# A minibinder for the Aeromonas double zinc ribbon domain-containing protein

The target is a double zinc ribbon domain-containing protein from Aeromonas.

Target sequence: MDLTDTLLTLAGLITAGLILRNRALGQPDWEALPTLPEYLARHPDCVTGDDENARCHACGSDKVVFHPLTGVGDYRLRHTCLACGKILFRSRAIL

Starting design, a minibinder: MEEIIEKFERFIEELEQQHDPAFVEMIRRFFRQFVRRQRRRQQQQQQHQSEQEILEDLREELEAFIASFPSEEQQEVLRRMLRVLLQ

Predicted starting complex, target first:
Amino acid sequence: MDLTDTLLTLAGLITAGLILRNRALGQPDWEALPTLPEYLARHPDCVTGDDENARCHACGSDKVVFHPLTGVGDYRLRHTCLACGKILFRSRAIL
Amino acid sequence: MEEIIEKFERFIEELEQQHDPAFVEMIRRFFRQFVRRQRRRQQQQQQHQSEQEILEDLREELEAFIASFPSEEQQEVLRRMLRVLLQ
Repeated sequence: MDLTDTLLTLAGLITAGLILRNRALGQPDWEALPTLPEYLARHPDCVTGDDENARCHACGSDKVVFHPLTGVGDYRLRHTCLACGKILFRSRAIL
Repeated sequence: MEEIIEKFERFIEELEQQHDPAFVEMIRRFFRQFVRRQRRRQQQQQQHQSEQEILEDLREELEAFIASFPSEEQQEVLRRMLRVLLQ
């Protein structure tokens, strides 16, 4: 067994594992969130004039902000009410 | 409000030359949503908000946005934006 081949194999496995872990972080919890259209279908009174946002169904606040799920380059966004802290719906960054 | 928008546009133009397009687009989306929220509140006519009230809302919302990023580098960029927009 060549030492170089062993090291390349381990590096490949570690890299693959890191990629899979990064893709998997929070995915089921994020997928459980409604999309904006689904959220508004459940809560029609939360419609605003902003087609990218909605009111919080729990407290009525329009201070709903978004953030990436895991950080830089993550296209998965969570939208959270700043007033009460509830996580409301998901979206995707377009890039 | 127009002064804040002008400051943002100057800031974001510099940022586009230095940072990942996805990060820049998230910042544009954040600010777009902030402006839309402020304009909607004025149309609902409770009151004409002062610039100080608008800036306080911006501080609150931007600090929450900053806190959501795990990268210290990205947080520092956003804190610089906060300083530019508030001053």

Every structure and every binding effect described here was computed by a model; none was measured.

1. Our model estimated that E56→A did not change binding. E56 sat on the binder's helix 3, with no lasting contact to the target, and the alanine that replaced it had none either. The edit removed a negative charge and most of a side chain, but at a point where the target was out of reach, which probably explains the flat result. The starting design remained the incumbent.

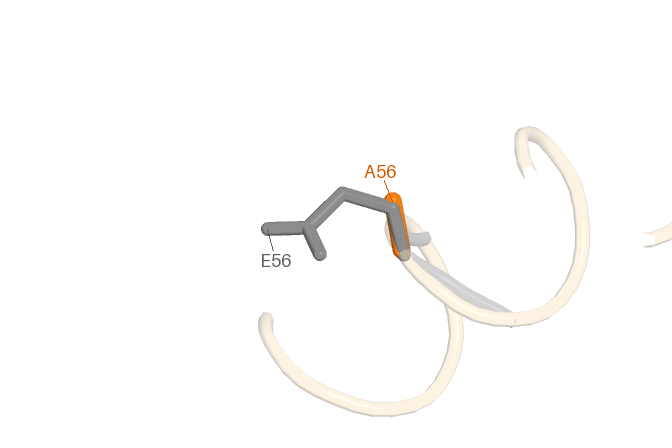
Close-up of E56→A, with the old side chain in gray and the new one in orange; target residues are blue in these views, but none is close enough to be drawn here. Only one of the repeated predictions is pictured each time, with dashes for its possible hydrogen bonds; the description keeps to bonds found in a majority of the models.

2. Tagged Q44→D, the binder was predicted to bind the target as before. Q44, on helix 2, had only brushed the target's R55, and D44 made no steady contact at all. An acid near an arginine might be expected to form a salt bridge, but none appeared in the model. The original contact was probably too slight for its loss to matter. The incumbent stayed in place.

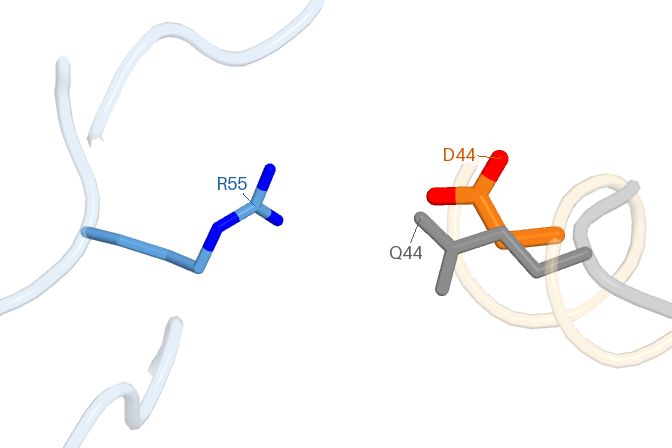
Close-up of Q44→D, with the target's R55.

3. Judged against the incumbent, the S71→T variant's predicted hold on the target was neither firmer nor looser. S71 lay in the loop between helices 3 and 4 and had no steady contact with the target. Threonine keeps serine's hydroxyl and adds a methyl group, and that small increase in size brought no lasting contact either. The incumbent was unchanged.

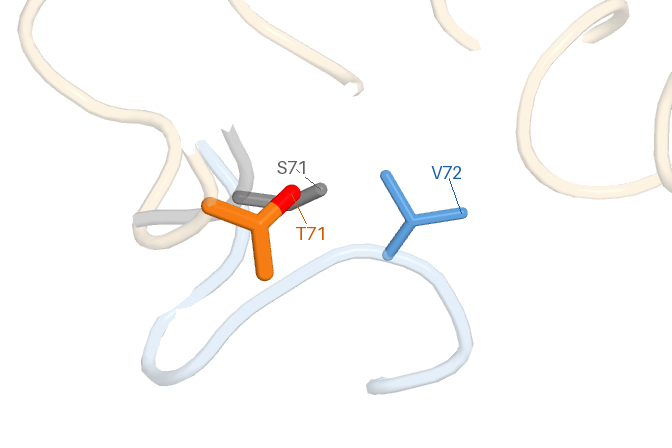
Close-up of S71→T, with the target's V72.

4. Our model estimated that R29→D + R40→H greatly diminished binding. Both positions are on helix 2. In the incumbent, R29 lay against the target's F66 and hydrogen-bonded to its S91, while R40 rested on T48 and formed a salt bridge with D62. The variant's predicted pose was too uncertain for its new contacts to be read. A likely reason for the drop is the loss of positive charge on a helix that faces several target acids, but the two edits came together and their shares can't be separated. The incumbent was kept.

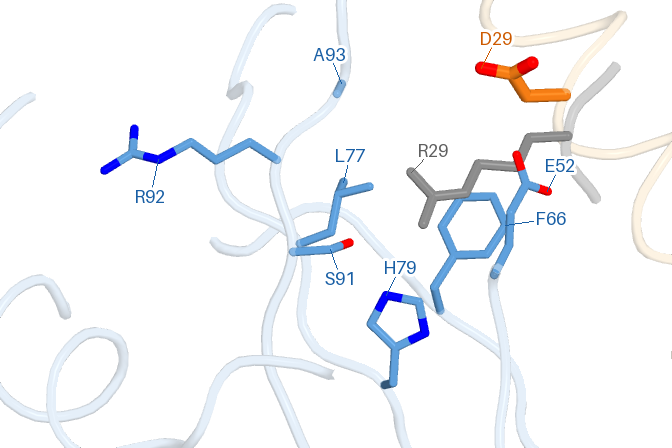
Close-up of R29→D, laid onto the earlier design's pose, with the target's E52, F66, L77, H79, S91, R92 and A93.

5. Tagged F65→M, the binder was predicted to bind the target as readily as before. F65, on helix 3, packed against the target's F66, whereas M65 only grazed it. The contacts alone would have suggested some cost, and they don't explain why none was predicted. One possibility is that methionine, also hydrophobic, was an adequate substitute here. The incumbent did not change.

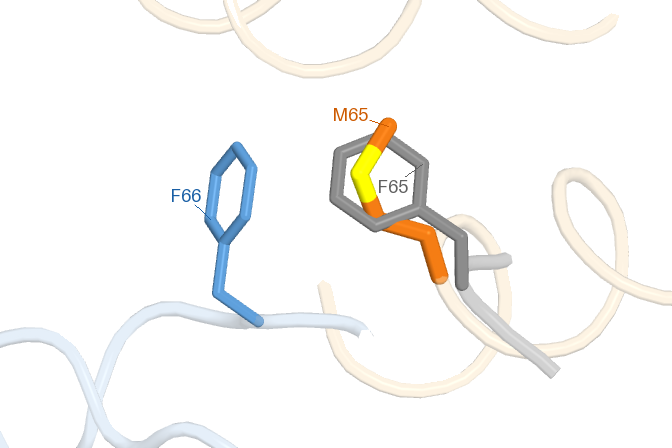
Close-up of F65→M, with the target's F66.

6. Judged against the incumbent, the E25→M variant's hold on the target was predicted to be neither firmer nor looser. E25, on helix 2, had no steady partner on the target. The longer-reaching, uncharged methionine came close enough to skim the target's A93, but alanine offers little surface, so the gain was probably too small to register. The incumbent stood.

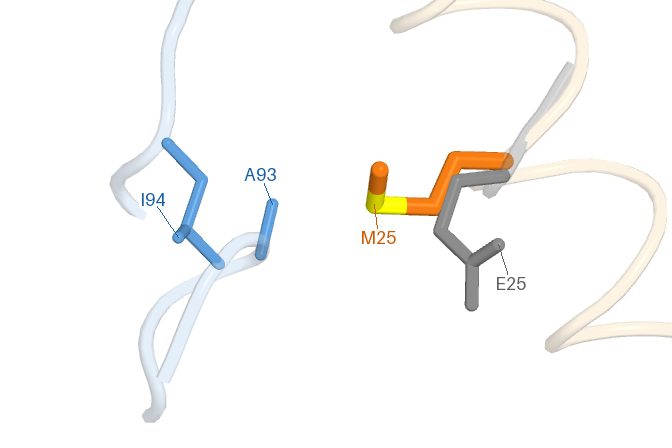
Close-up of E25→M, with the target's A93 and I94.

7. Our model estimated that H48→P + Q49→L boosted binding, a plain gain, and this design became the new incumbent. Both residues sat in the loop joining helices 2 and 3. Neither touched the target before the edits, and neither P48 nor L49 touched it afterward, so the interface contacts don't explain the improvement. Proline restricts the backbone, so the pair may have acted through the binder's own loop, but that is only an inference. Nothing here shows which edit mattered.

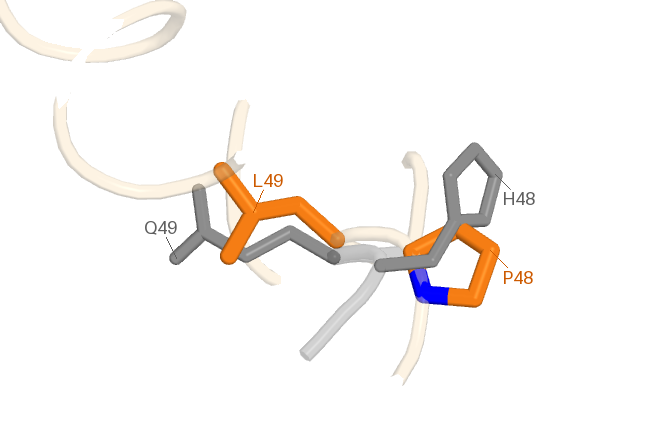
Close-up of H48→P + Q49→L; no target residue is close enough to be drawn.

8. Tagged E60→K + Q74→L, the binder was predicted to bind the target less readily, by a plain margin. On helix 3, E60 had formed a salt bridge with the target's K63 and packed on L82; K60 kept neither contact. On helix 4, Q74 had only brushed G71, while L74 packed on V72. Elsewhere, R41 lost its contacts with D62 and K63, and P70 lost its packing on T70. Placing a lysine near the target's own lysine probably hurt, though the pairing leaves the effect of Q74→L unknown. The incumbent from the loop edits was retained.

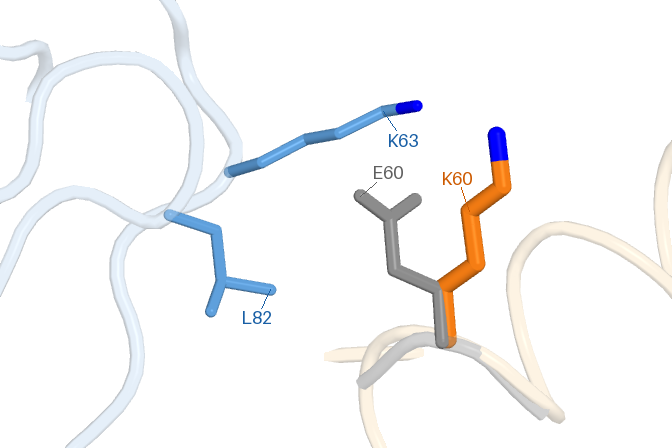
Close-up of E60→K, with the target's K63 and L82.

9. Judged against the incumbent, the Q74→H variant's hold on the target was predicted to be much firmer, and it became the new incumbent. The glutamine on helix 4 had made only a passing contact with the target's G71; H74 packed on V72 instead. Away from the edit, R29 gained a hydrogen bond to the backbone of the target's R92. Histidine's flat ring probably offered the valine a better surface than glutamine's flexible polar chain did.

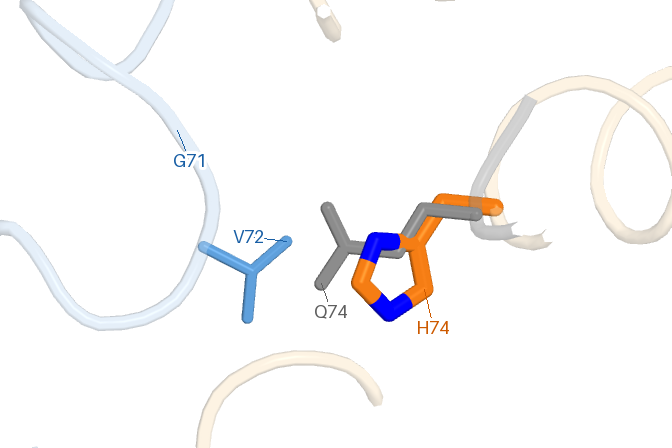
Close-up of Q74→H, with the target's G71 and V72.

10. Our model estimated that Q44→R + P70→V diminished binding, a plain loss. On helix 2, Q44 had brushed the target's R55. R44 gained a salt bridge with D62 but also sat close to R55, a like charge. In the loop after helix 3, P70 had packed on T70 and G71, and V70 kept only a faint touch on T70. The lost loop packing and the crowding of like charges may both have contributed, and the model offers no way to divide the blame. The incumbent carrying H74 was kept.

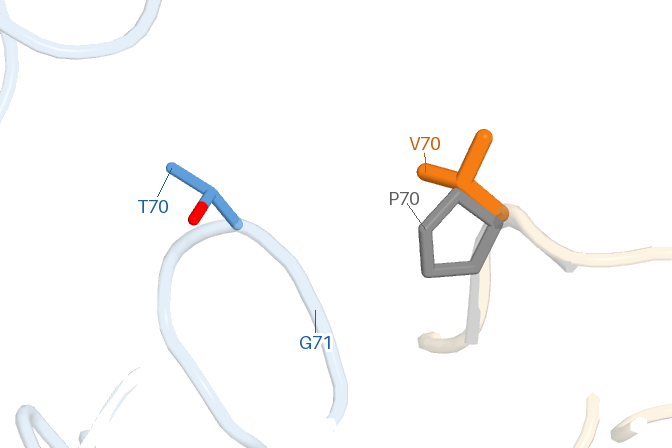
Close-up of P70→V, with the target's T70 and G71.

11. Tagged E61→L, the binder was predicted to bind the target as before. On helix 3, E61 had lightly touched the target's K63 and L82, while L61 packed on K63. Other contacts shifted too: R37 gained a salt bridge with D62 but lost its packing on D62 and K63 and its hydrogen bond to the backbone of V64, while E60 packed on K63 and F65 on V65. These gains and losses probably offset one another. The incumbent was unchanged.

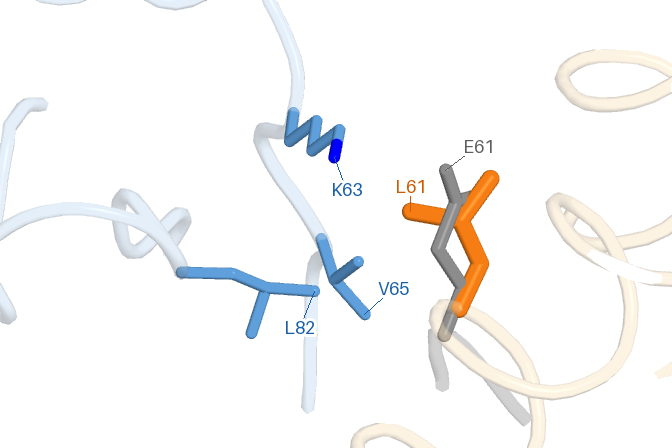
Close-up of E61→L, with the target's K63, V65 and L82.

12. Judged against the incumbent, the Q47→H variant's predicted hold on the target was neither firmer nor looser. Q47 was in the loop between helices 2 and 3, away from the target, and H47 made no steady contact either. Swapping one polar side chain for another at this distance probably gave the target nothing new to meet. The incumbent stayed.

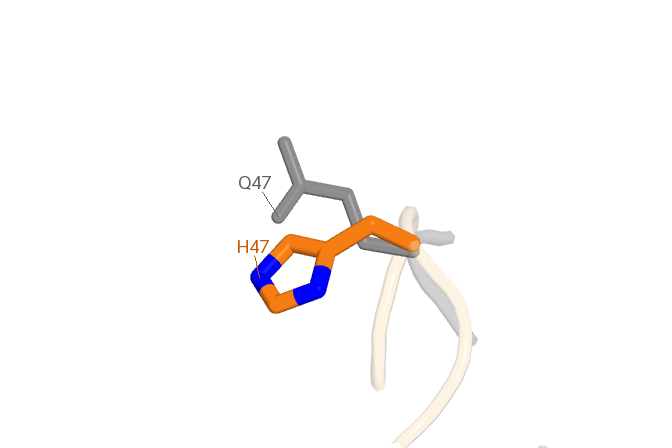
Close-up of Q47→H; no target residue is close enough to be drawn.

13. Our model estimated that R36→Q diminished binding, a plain loss. On helix 2, R36 had packed on the target's D50 and formed salt bridges with D50, D51 and E52. Q36 still packed on D50 but, being uncharged, could form no salt bridge. That lost charge pairing is the likeliest cause. R29 also lost its hydrogen bond to the backbone of R92, and packing on L82 passed from E60 to E61. The incumbent was kept, with its arginine.

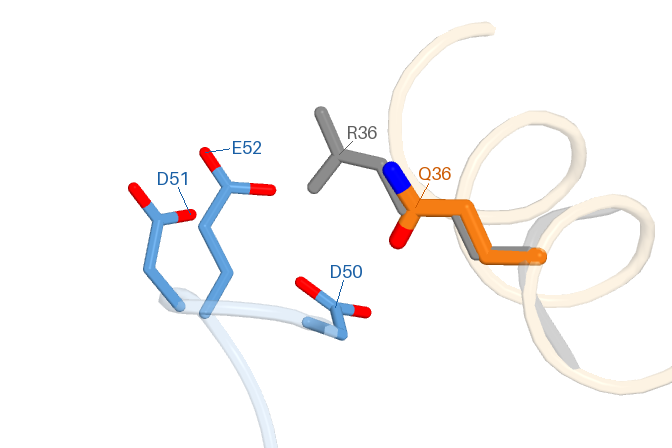
Close-up of R36→Q, with the target's D50, D51 and E52.

14. Tagged R36→Y + A64→M, the binder was predicted to bind the target far less readily. Y36 packed on the target's G49 and D50 and hydrogen-bonded to the backbone of G49, but the salt bridges to the acids were gone. On helix 3, M64 packed on L82, as A64 had. R29 and R32 picked up new salt bridges with E52 and D50, while R29, R37 and R40 each lost a contact elsewhere. The missing charge at position 36 probably mattered, although the share owed to the bulkier M64 is unknown. The incumbent did not change.

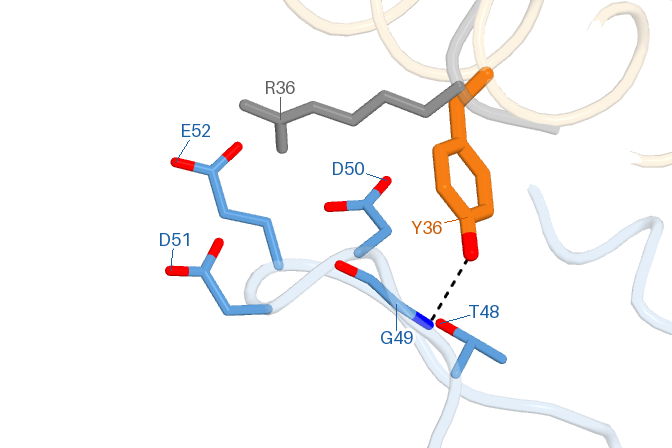
Close-up of R36→Y, with the target's T48, G49, D50, D51 and E52.

15. Judged against the incumbent, the S68→G variant's hold on the target was predicted to be firmer, a plain gain, and it became the new incumbent. S68, on helix 3, had packed on the target's H67, and G68 only grazed it. In exchange, the backbones of A64 and F65 hydrogen-bonded to H67, and Q33 packed on N53, while P70 lost its packing on T70. With no side chain at position 68, the helix could perhaps settle closer to H67.

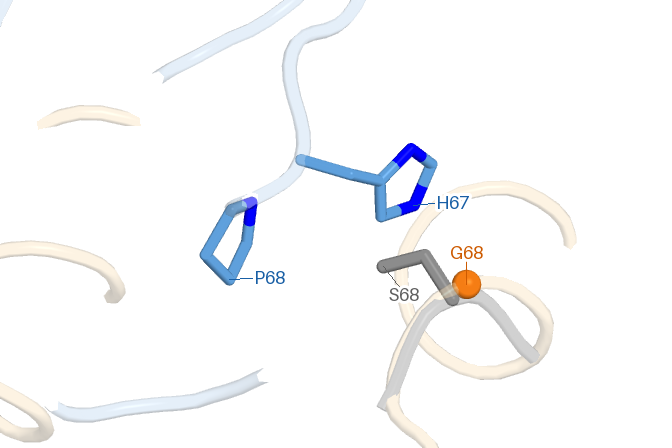
Close-up of S68→G, with the target's H67 and P68.

16. Our model estimated that A22→L + R36→N diminished binding, a plain loss. On helix 2, A22 had packed on the target's L95; L22 packed on G73, Y75 and A93 instead. N36 hydrogen-bonded to D50 but lost the salt bridges to D50, D51 and E52, and M26 lost its packing on V72. The missing charge is again a likely contributor, but the effect of the larger side chain at position 22 can't be separated from it. The incumbent was retained.

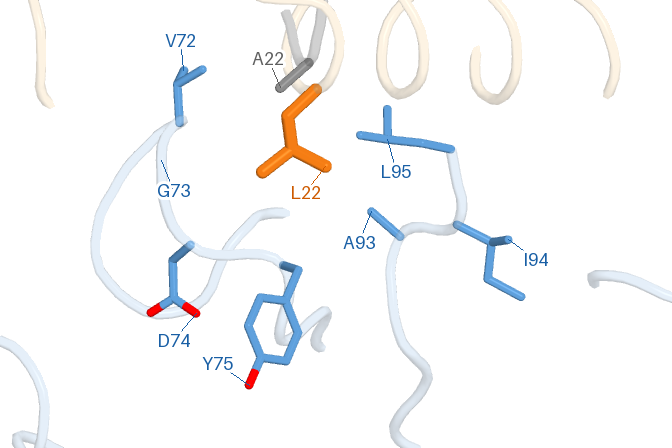
Close-up of A22→L, with the target's V72, G73, D74, Y75, A93, I94 and L95.

The best design overall was therefore the one carrying H48→P, Q49→L, Q74→H and S68→G, and it was predicted to bind far better than the starting design.

Final design: MEEIIEKFERFIEELEQQHDPAFVEMIRRFFRQFVRRQRRRQQQQQQPLSEQEILEDLREELEAFIAGFPSEEHQEVLRRMLRVLLQ

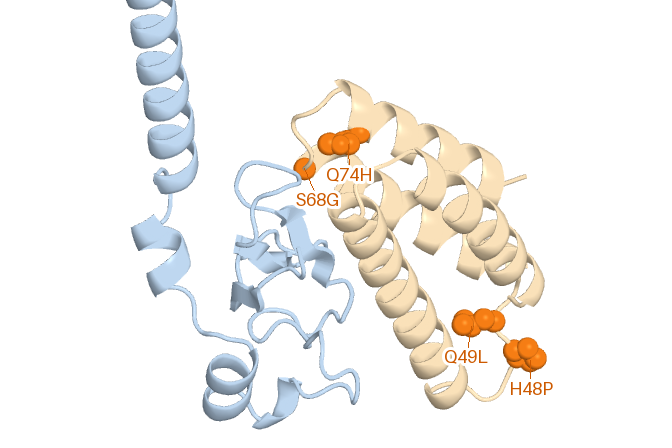
The whole final complex, with the target in pale blue, the binder in pale orange and the side chains that differ from the start shown as orange spheres.

What this target wants from a binder, as far as the predictions go, is a positively charged helix 2 set against its acids. Position 36 is the clearest case: arginine faces D50, D51 and E52, and glutamine alone was predicted to weaken binding. Tyrosine and asparagine also fared worse, though each came with a second edit. R32, R37 and R40 meet E52 and D62, and the predictions favor keeping R29 and R40, which were changed only together.

The hydrophobic center of the site, around F66, P68 and V72, is met by F23, M26, F30, F65 and F69. It wants hydrophobic side chains, although position 65 accepted methionine as well as phenylalanine. Position 74 favored histidine against V72, and position 68 favored glycine beside H67. Near K63, an acid at position 60 looks sensible and a lysine risky, but that lysine was tested only alongside another edit. The same doubt applies to enlarging A22 or replacing P70.

Positions 25, 44, 47, 56, 61 and 71 each tolerated a single edit with no predicted change, so they look like poor places to seek large gains. Yet the loop at 48 and 49 improved the prediction without touching the target, so distance from the interface doesn't rule a position out. The main things to avoid are giving up positive charge opposite the acids and placing it beside K63 or R55.